Q: The target is a DUF2171 domain-containing protein from Haloarculaceae, possibly a single domain of it: MHSEFSDLHRGKPIVTYDGHTIGTVQEVRSDRATVERTDDHDSLTDEIKEMLGWDDEDQTHELRREDVDRYEDEKIHIRRS

The starting design is a 78-residue minibinder: NAYVASLSPRKQRIWKRMRRRGKKQFVAEMRAFPRARIALYGDSEATWDEIRLHFRRQKRIFERRFDRQARRTLALVP

Predicted complex (target, then binder):
């Protein structure tokens, strides 16, 4: 099982376990990525963003390998927990 | 945030650094709770309701403590 970010992930959407997009990958390193979070203020995703520590005050955030459930070809799924 | 807006640019940068570090630690501490609750009580919406309630309570505690500590630290900065 691969659990690393790669350059192929740049520009890919980051989605919740139920498929909601919360951000996109900007820059990657093997164990983390910088992320541009989505602008939308959908109450369904706001709680998940808060649990990740993604404040509205910053547009760019960090996504760690430990936050990822699986890396797919067209998207990155985050863990529910 | 009116308090942060009243700070000098230097103090705002220090505040942001403290904020980022504190949030990172808070999130790391909160990661284990959903997993533990699901293992004990099952993966149900009731369990997730408890997880969300716990997170909101702990976030309120974190925010209060962070504000108090940040103000104390910044009062010592010239």
């Amino acid at each position: 099982m691969h659990s690393e970010f790669s350059d192929l992930h740049r520009g890919k959407p980051i989605v919740t376990y139920d498929g909601h997009t919360i951000g996109t990958v900007q820059e990657v390193r093997s164990d983390r990525a910088t992320v541009e979070r989505t602008d939308d203020h959908d109450s369904l995703t706001d709680e998940i963003k808060e649990m990740l520590g993604w404040d509205d005050e910053d547009q760019t955030h960090e996504l760690r390998r430990e936050d990822v459930d699986r890396y797919e070809d067209e998207k990155i799924h985050i863990r529910r927990s | 945030n009116a308090y942060v807006a009243s700070l000098s640019p230097r103090k705002q940068r220090i505040w942001k650094r403290m904020r980022r570090r504190g949030k990172k630690q808070f999130v790391a501490e909160m990661r284990a709770f959903p997993r533990a609750r699901i293992a004990l009580y099952g993966d149900s919406e009731a369990t997730w309701d408890e997880i969300r309630l716990h997170f909101r309570r702990q976030k309120r505690i974190f925010e209060r403590r962070f504000d108090r500590q940040a103000r104390r630290t910044l009062a010592l900065v010239p």

Where do they meet?

A: The binder's second and third helices face a largely acidic surface, including target E47, E50, D55 and D67. The target also offers a nonpolar stretch at M51, L52 and G53, and positive charges at R64, R79 and R80. All structures and outcomes here are computed, not measured.

Q: In the model, does W48E tighten or loosen the complex?

A: Neither; the modelled binding is about unchanged. In helix 3, W48 rests against target R80 and S81, while glutamate keeps only the R80 contact. The large ring seems dispensable here. The starting design remains the incumbent, the base for further edits.

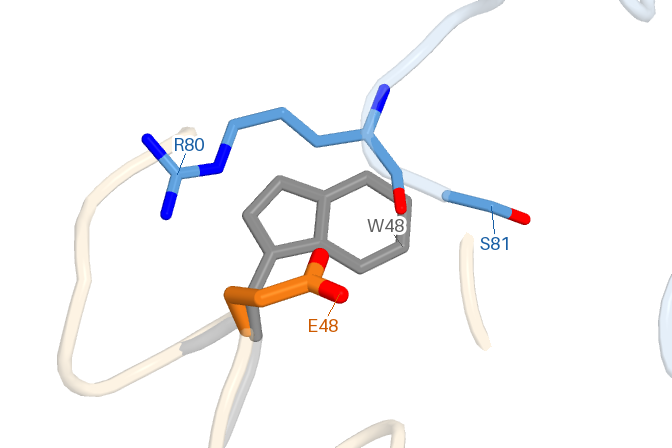
W48E beside target R80 and S81, with the old side chain gray, the new one orange and target residues blue. Only one of the repeated predictions is pictured each time, with dashes for its possible hydrogen bonds; only those that persist from model to model count as bonds in the text.

Q: Does K23N with E45W improve binding, or is it a liability?

A: It's a predicted liability. Both edits remove a charge used in a salt bridge, from K23 to target D55 and from E45 to target R80. The mutant cannot be placed reliably, and either edit could be responsible.

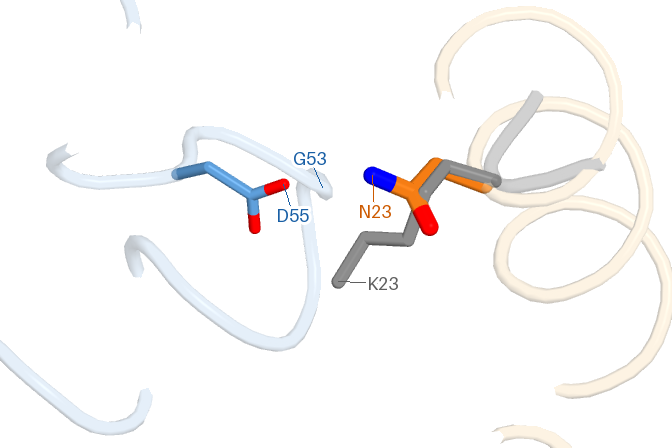
K23N overlaid on the earlier pose, near target G53 and D55.

Q: Is binding preserved with W48E and F55W together?

A: Yes, essentially preserved in the prediction. E48 now pairs with target R80, while binder E45 loses that pairing. W55 covers target E50 and M51 as phenylalanine does, suggesting either ring fits. Neither edit is kept.

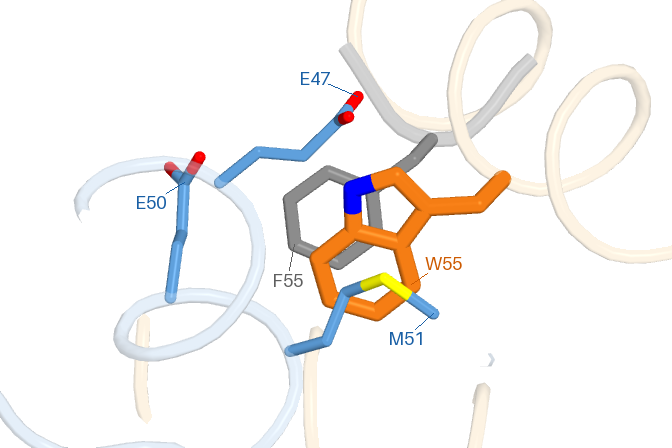
F55W beside target E47, E50 and M51.

Q: Is Q12R likely to make the binder stickier?

A: No, predicted binding is about unchanged. Neither side chain at this helix 2 position holds a lasting target contact, so the added charge apparently finds no partner.

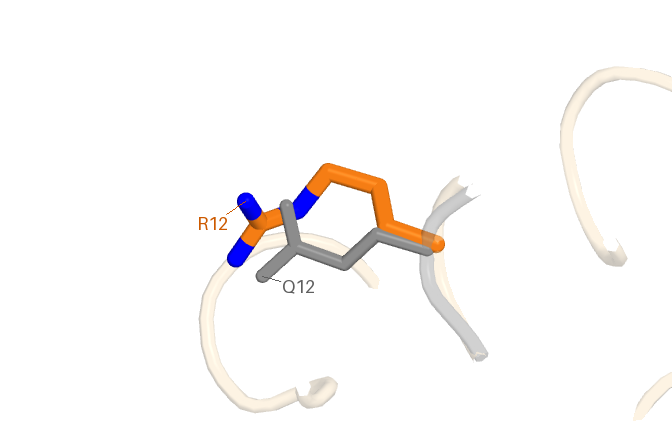
Q12R, with no target residue close enough to draw.

Q: Does the binder bind better with K23F and L53R?

A: Yes, better in the model, and this mutant becomes the incumbent. Position 23 trades its salt bridge with target D55 for packing against target E50. The binder shifts, bringing its R20 to target D58 and its K24 and V27 to target G53. Position 53 has no consistent contact before or after, so F23 is the likelier cause, though the edits aren't separated.

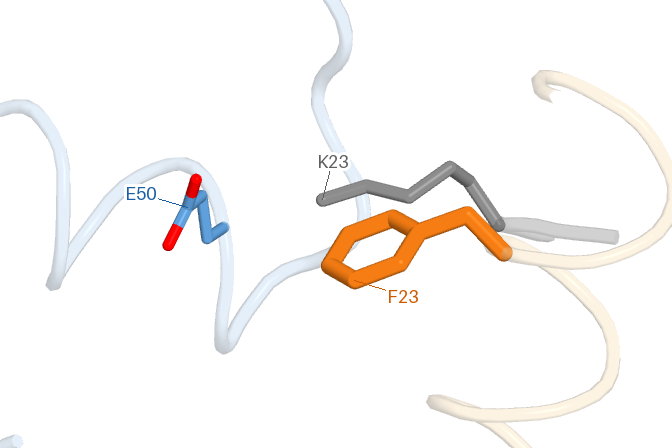
K23F beside target E50, with the old binder overlaid on the new pose.

Q: Is the mutant with V27R and W48F a stronger binder than the incumbent?

A: No, it is predicted to be far weaker, with no dependable placement. V27 lies against target G53, where a long, charged arginine may not fit. W48F also shrinks the ring against target R80 and S81, but the earlier tolerance of W48E casts more suspicion on V27R.

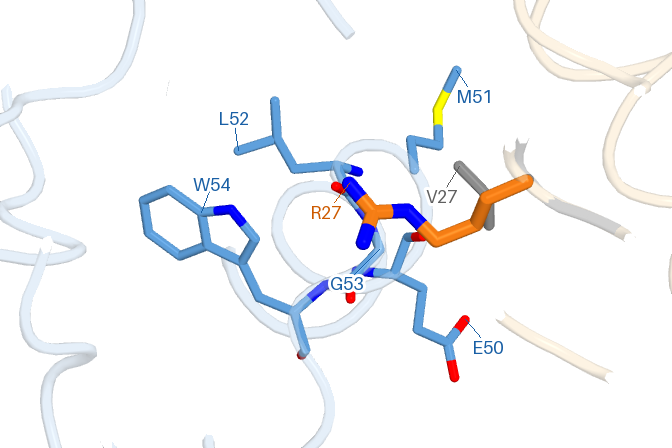
V27R overlaid on the earlier pose, near target E50 through W54.

Q: Does K59Q tighten or loosen the modelled complex?

A: It loosens the modelled complex greatly, leaving its arrangement uncertain. K59 in helix 3 forms a salt bridge with target E50. Glutamine is polar but neutral, so the positive charge probably matters.

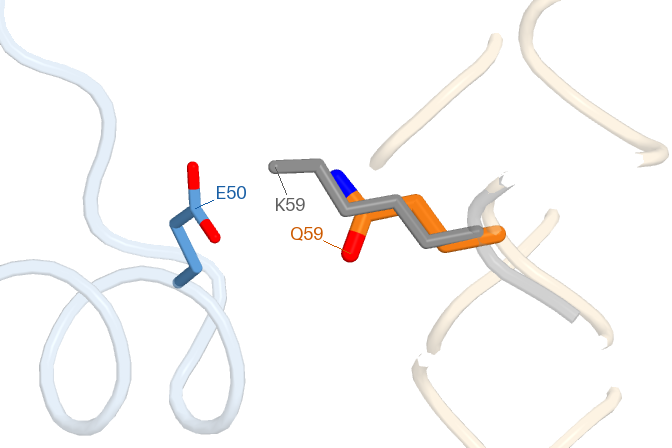
K59Q overlaid on the earlier pose, near target E50.

Q: Do F23Y and R56N improve binding, or are they a liability?

A: They're a large predicted liability, and no clear binding mode emerges. Tyrosine adds a hydroxyl to the ring against target E50, while asparagine lacks the reach and charge that pair R56 with target E47. Either could hurt.

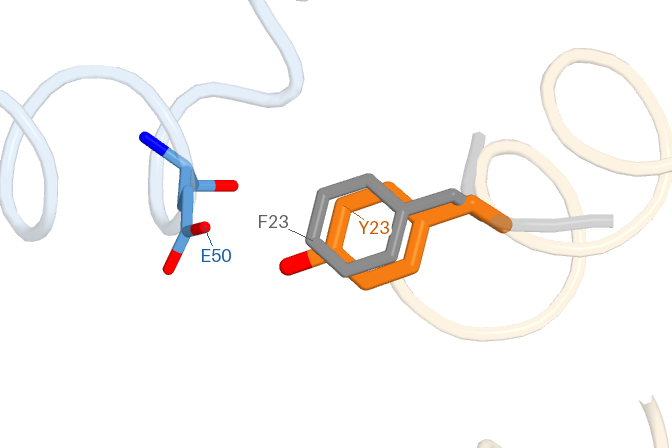
F23Y overlaid on the earlier pose, near target E50.

Q: Is binding preserved with R35G and F55L?

A: No, predicted binding is sharply reduced, and the new contacts are unreliable. Glycine removes the side chain paired with target E66 and may destabilize helix 2. Leucine replaces the broad ring over target E50 and M51.

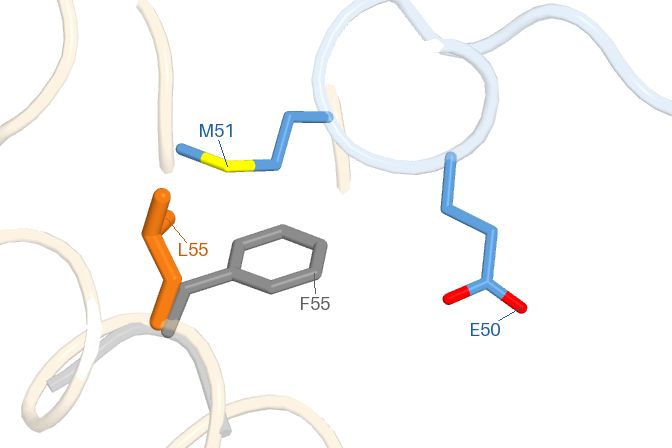
F55L overlaid on the earlier pose, near target E50 and M51.

Q: Is P34R likely to make the binder stickier?

A: Yes, it is predicted to be much stickier and becomes the incumbent. Proline has no lasting contact here, whereas arginine forms a salt bridge with target D67. Binder R31 also gains a hydrogen bond to the backbone of target L52. Removing proline may additionally steady helix 2.

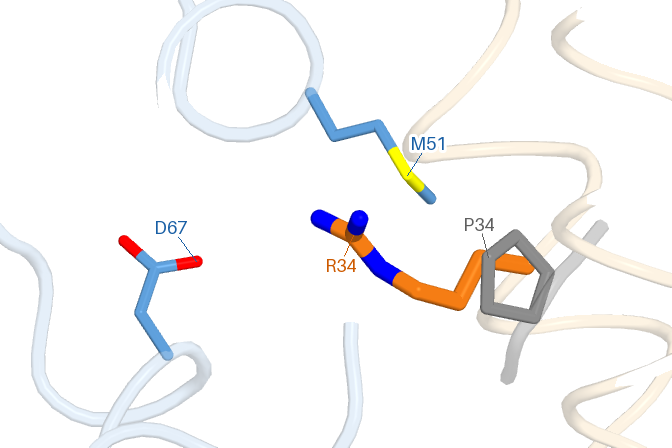
P34R beside target M51 and D67.

Q: Does the binder bind better with R31Q and I38L?

A: No, worse in the model. Q31 hydrogen-bonds to the target backbone at M51 instead of L52 and loses the salt bridges to target E66 and D67. That loss seems to outweigh relief from the like charge of target R64. Position 38 only grazes target R79 either way.

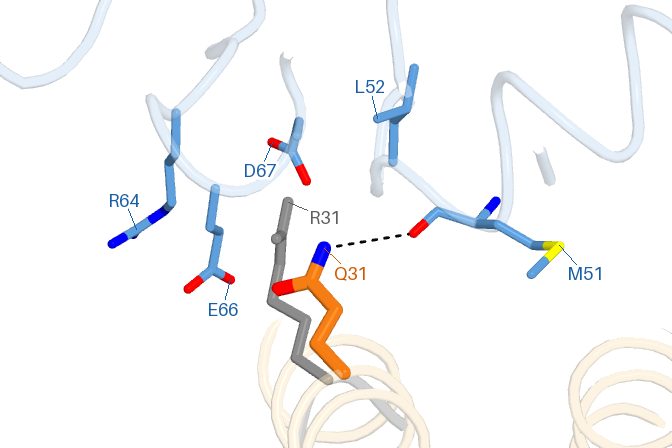
R31Q among target M51, L52, R64, E66 and D67.

Q: Is the R35L mutant a stronger binder than the incumbent?

A: No, it is computed to be equivalent. Leucine leans against target E66 in place of arginine's salt bridge, so this charge looks optional, perhaps because binder R31 and R34 already serve that acidic patch.

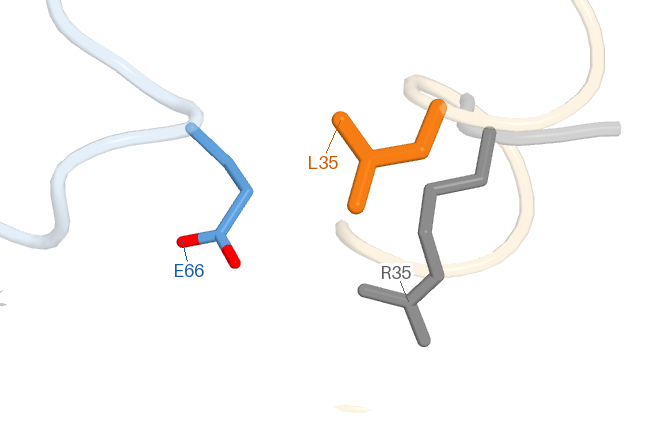
R35L beside target E66.

Q: Do R20N and I38Q tighten or loosen the modelled complex?

A: They loosen it greatly in the model, with no trustworthy pose. Short, neutral asparagine cannot reproduce the salt bridge from R20 to target D58. That is the likelier cause, since I38 merely brushes target R79, although I38Q could disturb the binder's own packing.

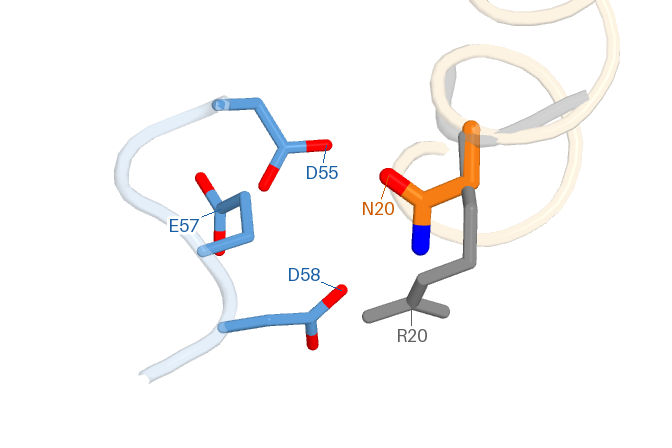
R20N overlaid on the earlier pose, near target D55, E57 and D58.

Q: Does R35F improve binding, or is it a liability?

A: Neither; it's predicted to be neutral. Packing against target E66 again replaces the salt bridge. Binder R34 exchanges its pairing with target D67 for a hydrogen bond to the backbone of target M51. The incumbent keeps R35.

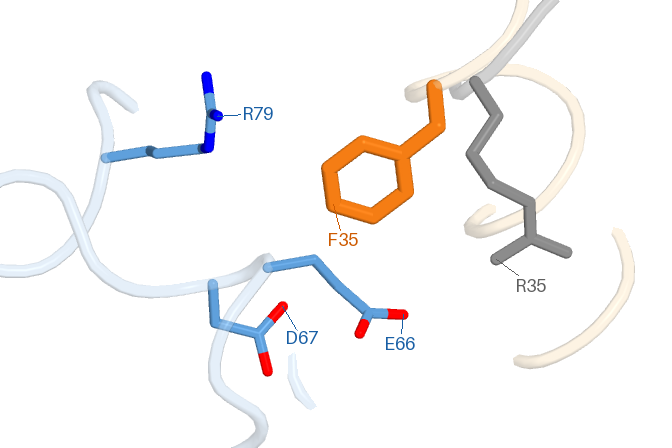
R35F beside target E66, D67 and R79.

Q: Is binding preserved with A2P and D67R in the binder?

A: Preserved and improved in the prediction, so both carry forward. Neither position, in helices 1 and 3 respectively, steadily touches the target before or after. Elsewhere, binder W15 and R19 gain contact with target E57, and R19 regains a salt bridge with target D55. The contacts don't explain how the edits cause this.

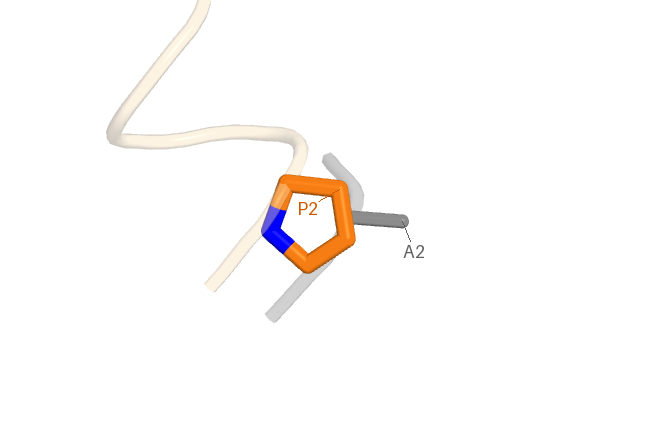
A2P, with no target residue close enough to draw.

Q: Is R19M likely to make the binder stickier?

A: No, it is expected to be far less sticky, with no convincing placement. R19 pairs with target D55 and lies against target E57. Methionine is long but uncharged, which probably suits this acidic loop poorly, although earlier designs manage without that bridge.

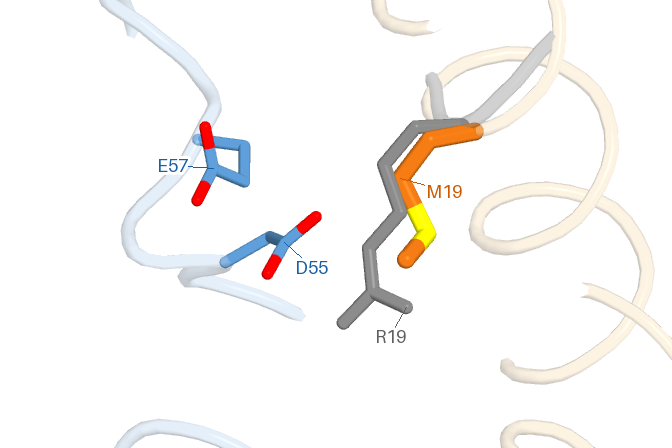
R19M overlaid on the earlier pose, near target D55 and E57.

Q: Does the binder bind better with D43K and F55R?

A: No, far worse in the model. Reversing the charge at loop position 43 breaks its salt bridge with target R79. R55 pairs with target E50 but gives up the ring's packing across target E47, E50 and M51. The binder shifts, and helix 2 loses bridges to target E66 and D67. Neither edit can be blamed alone.

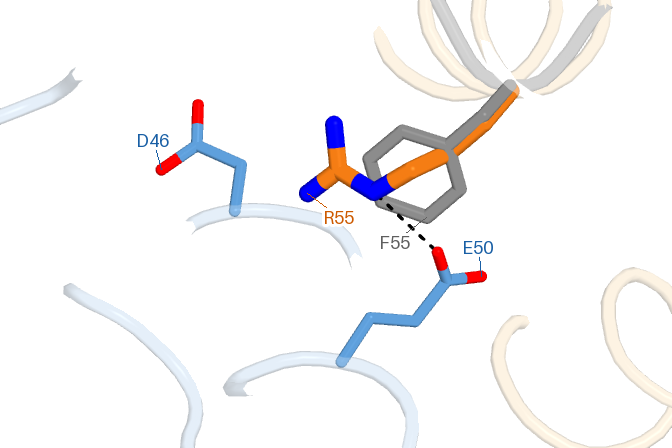
F55R near target D46 and E50, with the old binder overlaid on the new pose.

Q: Which design is best overall?

A: The incumbent carrying A2P, K23F, P34R, L53R and D67R has a confidently modelled interface and is predicted to bind far better than the start: NPYVASLSPRKQRIWKRMRRRGFKQFVAEMRAFRRARIALYGDSEATWDEIRRHFRRQKRIFERRFRRQARRTLALVP

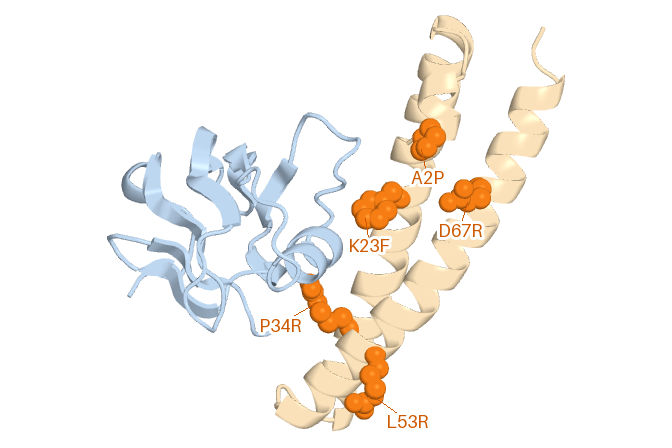
The final complex, with the target pale blue, the binder pale orange and side chains that differ from the start as orange spheres.

Q: What does this target want from a binder?

A: The predictions favor long, positive side chains facing its acidic residues. Single edits support binder R19 near target D55 and E57, R34 near target E66 and D67, and K59 at target E50. Paired edits suggest the same for R20, R31 and R56. They also suggest keeping phenylalanine at 23, compact valine at 27 and an aromatic ring at 55 against the target's E50 to G53 stretch, with acidic D43 and E45 facing target R79 and R80.

Binder positions 35 and 48 look more permissive. The predictions argue against proline at 34, against neutralizing the main positive residues and, less certainly, against arginine at packing positions 27 and 55.